User: How can a small protein grip a site that mixes exposed loop backbone, nonpolar side chains and charges of both signs? The target is a bacterial NTF2 fold domain-containing protein, and the binder is a 70-residue minibinder.

Target: MRLSLFAPASILLAASLVAAQQPRPHNYVPPNGYVPDAETAVQIAVAVWSPIYGREKIEQEKPYRAVLKGDVWTVVGSLPSAYQLGGVAEIEISKKDGRVLRVTHGK

Starting binder: GVYLDPDKKILNIDGKEYTFKDIAKMAGVDPKDVKNLQLHYNDDGDYKAIVLDKNGNMEIVPIYKSKKSQ

The two are predicted to dock like this:
């Protein structure tokens, strides 16, 4: 009796919750979300912007940069020089599920 | 690198002037640590700054939101 150890019941409860919410079979849910890093966010951004604004225009707005705040990637293009005022492509993307939340461009 | 006078006026919106120091402070970045700064606007008339610091962090700072985008 002095060497008995019990596993905490919380492990079993967590497994039950996952089983009760089974969606469609064969759906992989990545632990780091469908847009896990800045490189992936940038690739999505370019793929979305190009048919909207034109591939050549988007290529002229390199480099693209991504920042993550909470669960939202913001990806922006660049102006040719610092301290200029202008419009560039911008997109907001859900890290978790890859939804495009906002797309805009200035002039 | 290039350094800027923190009191240099870099943006004027409807008569309100913003200096480099103002924008850096809004981003929470010491002006001496700013690697790059760009000023963006969109078709709704909103203005924002994109501030890149020397550590590679990027802050997106709203400066002005037009009534259209509220």
């Amino acid at each position: 009796m002095r060497l008995s150890l019990f596993a905490p019941a919380s492990i079993l409860l967590a497994a039950s919750l996952v089983a009760a919410q089974q969606p469609r079979p064969h759906n992989y849910v990545p632990p780091n979300g469908y847009v896990p890093d800045a490189e992936t966010a940038v690739q999505i951004a370019v793929a979305v912007w190009s048919p909207i604004y034109g591939r050549e225009k988007i290529e002229q707005e390199k480099p693209y940069r991504a920042v993550l705040k909470g669960d939202v990637w913001t990806v922006v293009g660049s102006l040719p020089s610092a301290y200029q005022l202008g419009g560039v492509a911008e997109i907001e993307i859900s890290k978790k599920d890859g939804r495009v939340l906002r797309v805009t461009h200035g002039k | 690198g290039v350094y800027l006078d923190p009191d240099k006026k870099i943006l004027n919106i409807d008569g309100k002037e913003y200096t480099f120091k103002d924008i850096a402070k809004m981003a929470g970045v010491d002006p001496k640590d700013v690697k790059n700064l760009q000023l963006h606007y969109n078709d709704d008339g909103d203005y924002k700054a994109i501030v890149l610091d020397k550590n590679g962090n990027m802050e997106i700072v709203p400066i002005y939101k037009s009534k259209k985008s509220q």

Model: It has to make up for the water it displaces from polar groups while fitting against the nonpolar ones. Every structure and binding effect here is computed, not measured. Each candidate is compared with its parent, the best design up to that point.

User: Binder Leu11 grazes target Leu85, while binder Gln38 lies against target Leu79 and hydrogen-bonds to its backbone. What do p.Leu11Val and p.Gln38Asn do together?

Model: They are predicted to weaken binding, and no reliable pose emerges. The shorter amide may fall short of the backbone, but either substitution could be responsible.

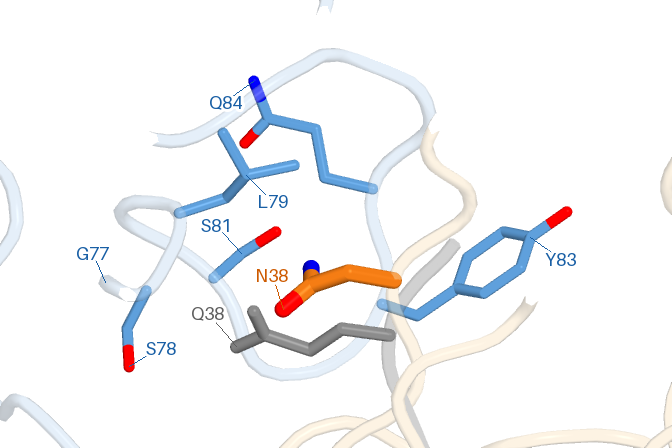
The p.Gln38Asn site, with the old side chain gray, the new one orange, and target residues including Ser78, Leu79 and Ser81 blue. Dashes in these pictures mark polar contacts in a single prediction; only those that persist from model to model count as bonds in the text.

User: What about p.Leu37Phe with p.Glu59His? The leucine touches target Tyr83, and the glutamate forms a salt bridge with target Lys69.

Model: The pair is predicted to be tolerated, without gain, so the parent stays. Binder Phe37 keeps the packing and backbone hydrogen bond with target Tyr83. The salt bridge disappears, while binder Asp43 gains a hydrogen bond to the backbone of target Lys107.

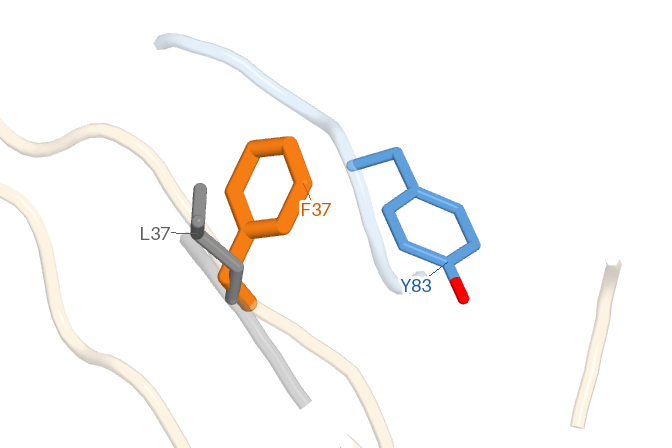
The p.Leu37Phe substitution beside target Tyr83.

User: Binder Lys48 pairs with target Glu90 but sits near the like charge of target Arg102. How does p.Lys48Leu fare?

Model: This candidate is predicted to bind worse and cannot be placed with confidence. The salt bridge probably outweighs the nearby repulsion.

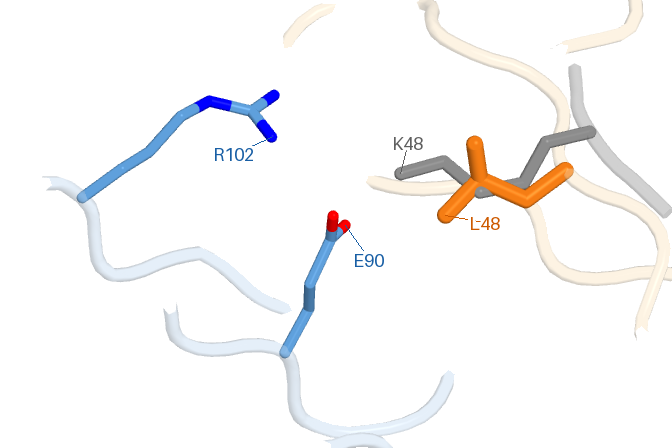
The p.Lys48Leu substitution with target Glu90 and Arg102.

User: And p.Ile60Ser, where the isoleucine in the binder's sixth strand rests on target Val67 and Thr74?

Model: Predicted binding weakens, and the pose is uncertain. Small, polar serine likely covers that patch poorly.

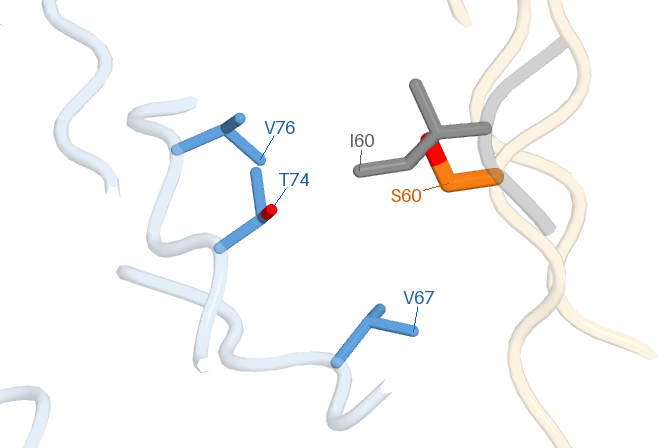
The p.Ile60Ser substitution near target Val67, Thr74 and Val76.

User: Suppose p.His40Phe accompanies p.Lys48Tyr. The histidine contacts target Leu79 and Val88, and the lysine pairs with target Glu90.

Model: The combination is predicted to be damaging, with no dependable structure. Losing the lysine's charge could be enough, so the phenylalanine's own effect is unknown.

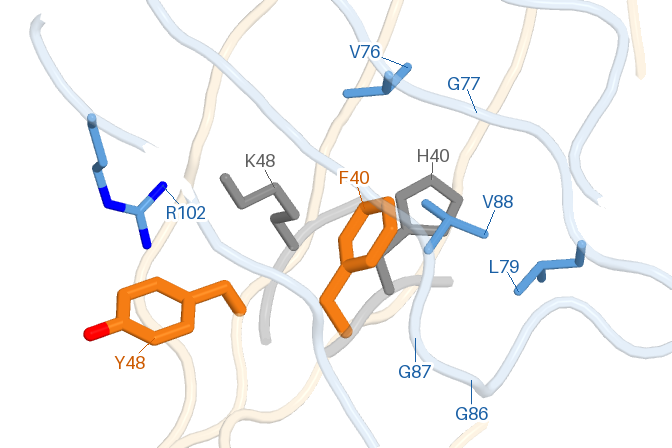
The p.His40Phe and p.Lys48Tyr substitutions with target residues including Leu79, Val88 and Arg102.

User: What does p.Gln38Ile do to a parent whose glutamine bonds to the backbone of target Leu79?

Model: It is predicted to weaken binding. The new contacts are unresolved, but isoleucine's side chain cannot supply that hydrogen bond, which may explain the loss.

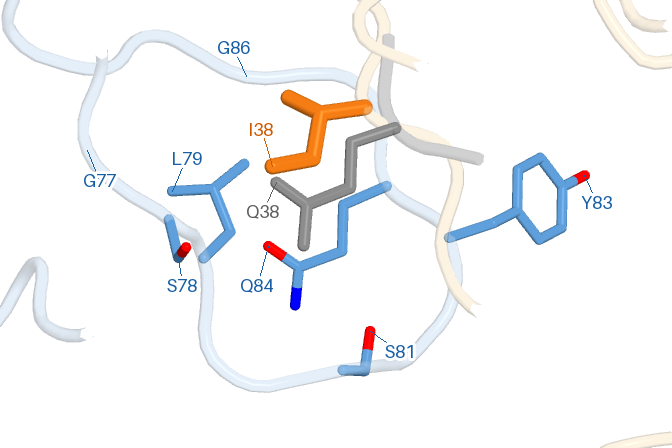
The p.Gln38Ile substitution by the target loop around Ser78, Leu79 and Ser81.

User: How about p.His40Arg with p.Tyr41Val? The histidine meets target Leu79 and Val88. The tyrosine touches target Leu85, Gly86 and Lys107, with a backbone hydrogen bond to that glycine.

Model: This candidate is predicted to bind worse, with no trustworthy placement. Arginine's charge may suit those nonpolar neighbours poorly, though this pair cannot isolate the cause.

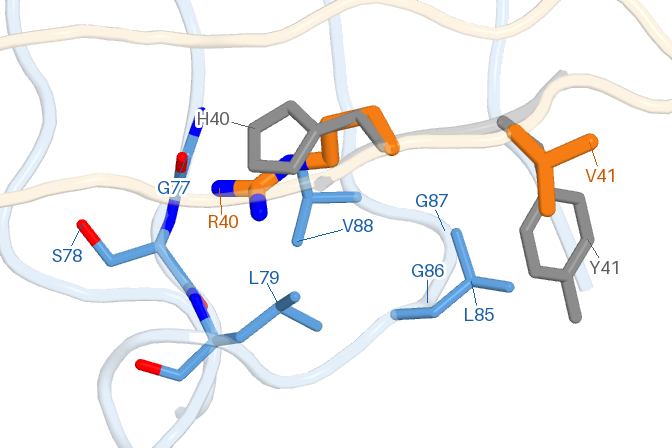
The p.His40Arg and p.Tyr41Val candidate laid onto the parent's pose, near target Leu79, Leu85, Gly86 and Val88.

User: And p.Gln38Met, at the glutamine that meets target Leu79?

Model: Weaker binding is predicted, and the pose is unsettled. Methionine has similar length and flexibility, which suggests that the amide itself matters.

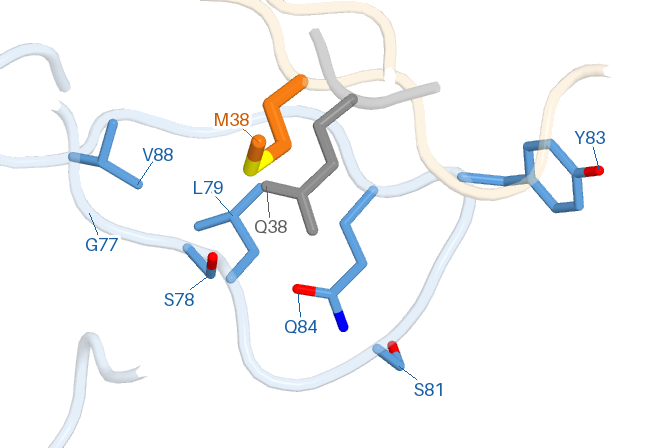
The p.Gln38Met substitution near target Ser78, Leu79 and Val88.

User: Binder Asn36 rests on target Ala82, and binder Leu52 only brushes target Arg65. What follows from p.Asn36Glu with p.Leu52Ile?

Model: Together they are predicted to strengthen binding, and this candidate becomes the parent. Binder Glu36 forms a salt bridge with target Arg65, and binder Ile52 packs against the same arginine. Binder Gln38 and Asp43 gain contacts, although binder Leu39 loses a backbone hydrogen bond to target Gln84. Charge pairing and packing may both contribute.

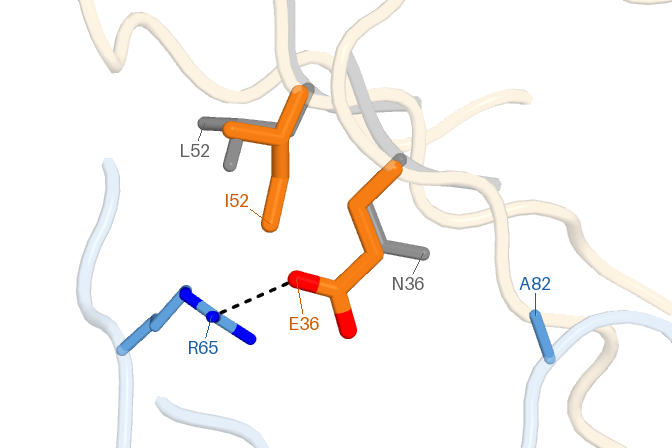
The p.Asn36Glu and p.Leu52Ile substitutions with target Arg65 and Ala82.

User: In this parent, Gln38 touches target Ser78 and still bonds to the backbone of target Leu79. What about p.Gln38Val?

Model: It is predicted to bind far worse, with no convincing pose. Short, branched valine presumably lacks both the reach and the polar group this loop needs.

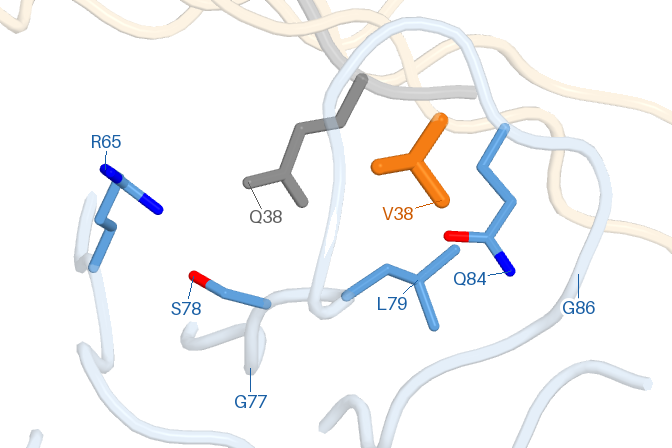
The p.Gln38Val substitution among target residues including Arg65, Ser78 and Leu79.

User: What does p.Tyr41Val do alone? Here the tyrosine lies on target Leu85 and pairs through its backbone with target Gly86.

Model: Predicted binding is essentially unchanged, and the parent keeps tyrosine. Valine preserves both interactions, so the ring seems dispensable. That casts suspicion on p.His40Arg in the earlier pair, although the parent differs.

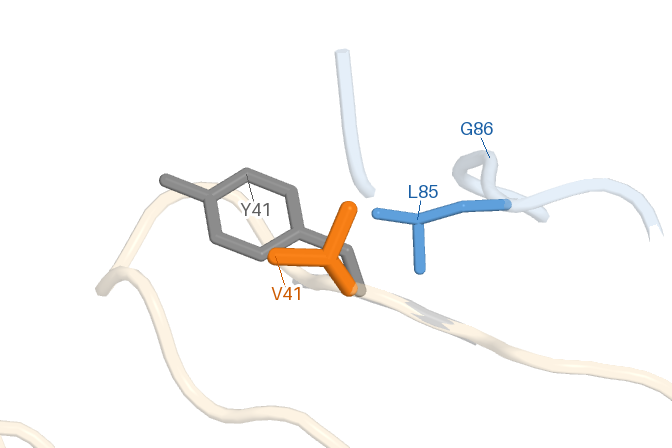
The p.Tyr41Val substitution against target Leu85 and Gly86.

User: Take p.Leu37Arg with p.Ile60Ser. The leucine contacts target Tyr83, and the isoleucine covers target Val67 and Thr74.

Model: The pair is predicted to be damaging. Binder Arg37 still lies against the tyrosine, but binder Ser60 makes no lasting contact, and some contacts elsewhere drop away. The serine is a plausible cause, given its earlier result alone.

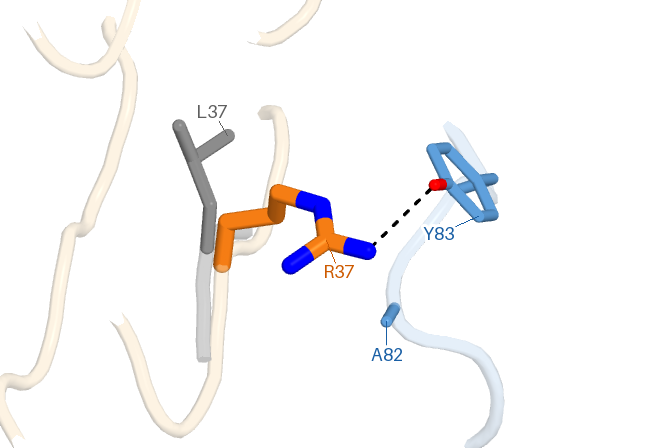
The p.Leu37Arg substitution beside target Ala82 and Tyr83.

User: Binder Glu36 and Asp46 form salt bridges with target Arg65 and Arg102, respectively. How do p.Glu36Tyr and p.Asp46Gln fare?

Model: They are predicted to weaken binding. The tyrosine packs against target Arg65, while the glutamine finds no steady partner. Lost charge pairing is the likely cost, though its division between the sites is unclear.

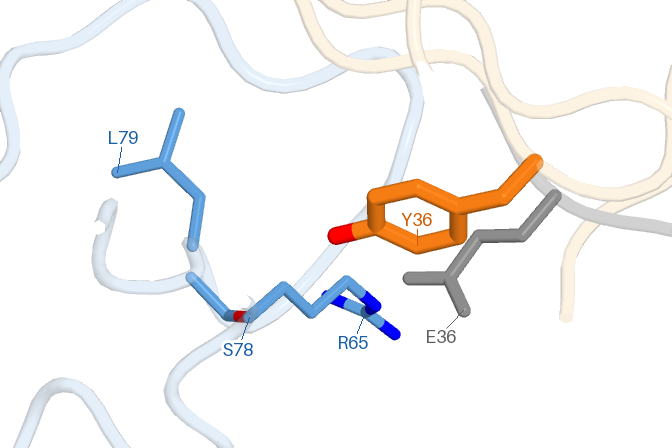
The p.Glu36Tyr substitution with target Arg65, Ser78 and Leu79.

User: What about p.Leu4His with p.Gln38His? The leucine, in the binder's first strand, touches target Tyr83, and the glutamine holds target Ser78 and Leu79.

Model: This candidate is predicted to bind worse. Binder His4 still meets the tyrosine, but binder His38 only skims the target and loses the hydrogen bond. That fits the other replacements of this glutamine, without clearing p.Leu4His.

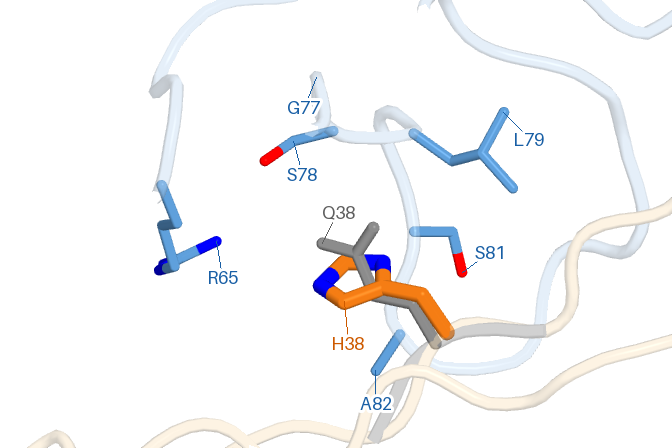
The p.Gln38His substitution near target Arg65, Leu79, Ser81 and Ala82.

User: Asp44, in a binder loop, pairs with target Arg102. What does p.Asp44Glu do?

Model: It is predicted to be neutral and is not carried forward. The salt bridge persists, suggesting that the loop accommodates either length of acid.

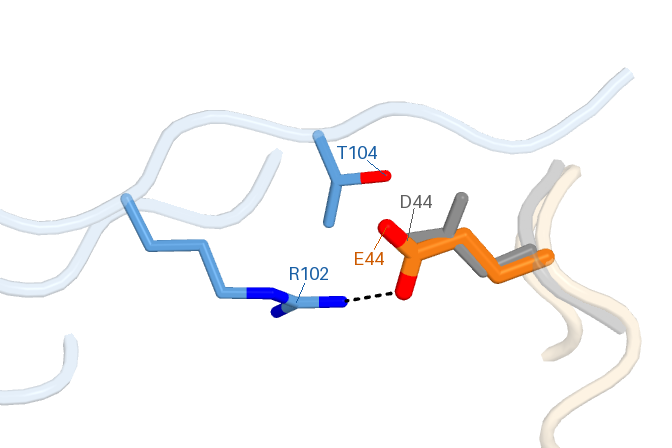
The p.Asp44Glu substitution with target Arg102 and Thr104.

User: And p.Leu4Trp, at the leucine touching target Tyr83?

Model: It is predicted to be advantageous and joins the parent. The tryptophan packs against target Leu85, binder Glu36 touches target Ala82, and binder Leu39 regains its backbone bond to target Gln84. The large ring may help seat this target loop.

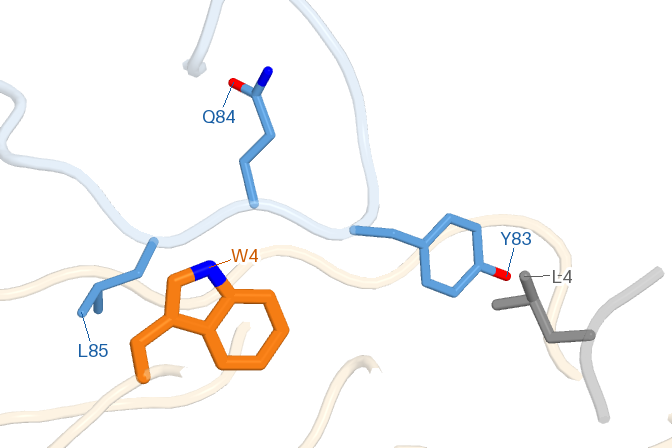
The p.Leu4Trp substitution by target Tyr83, Gln84 and Leu85, with the old binder laid onto the new pose.

User: Asn42, in the binder's fourth strand, rests on target Thr104. How does p.Asn42Asp fare?

Model: This candidate is predicted to bind far better and becomes the parent. The aspartate keeps that packing and forms a salt bridge with target Arg102, which binder Asp46 gives up. Binder Asp43 gains hydrogen bonds to target Thr104 and now bonds to the backbone of target His105 through its side chain. Adding charge with little change in shape probably anchors this region.

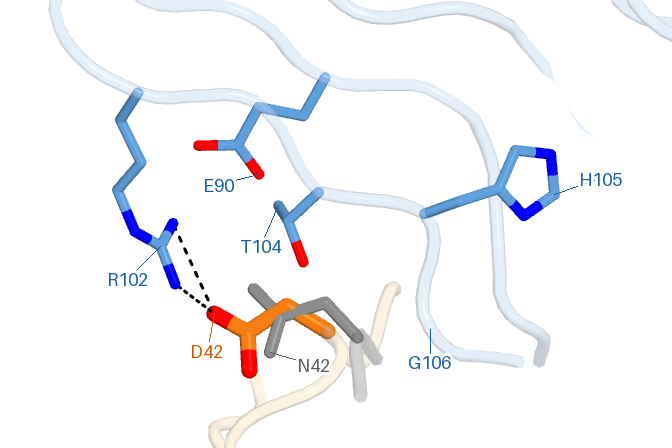
The p.Asn42Asp substitution among target residues including Arg102, Thr104 and His105.

User: Which design is best overall?

Model: The one carrying p.Leu4Trp, p.Asn36Glu, p.Asn42Asp and p.Leu52Ile. It is predicted to bind far better than the start, with a confidently modelled interface.

Its sequence: GVYWDPDKKILNIDGKEYTFKDIAKMAGVDPKDVKELQLHYDDDGDYKAIVIDKNGNMEIVPIYKSKKSQ

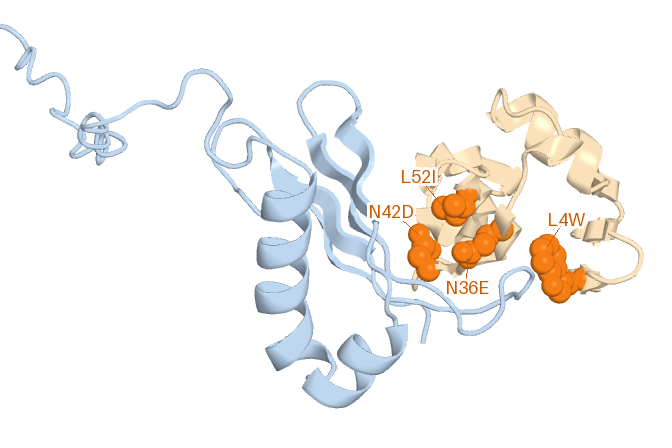
The final complex, with the target pale blue, the binder pale orange, and side chains that differ from the start as orange spheres.

User: What does this target want from a binder?

Model: The predictions favor a strand whose backbone, at binder Leu37, Leu39 and Tyr41, pairs with the target loop from Ala82 to Gly86. Binder Gln38 adds side-chain hydrogen bonds to the target backbone and outranks every replacement tried.

They favor acids at binder positions 36 and 42, facing target Arg65 and Arg102, and lysine at 48, facing target Glu90. For packing, they favor binder Trp4 on target Tyr83 and Leu85, binder His40 on target Leu79 and Val88, binder Ile52 on target Arg65, and binder Met58 and Ile60 around target Val67.

In the binder, Phe37, Val41 and Glu44 appear tolerated. The predictions argue against removing the amide at 38, the positive charge at 48 or the nonpolar bulk at 60. Less directly, because the evidence comes from paired substitutions, they also discourage replacing binder His40 or Glu36.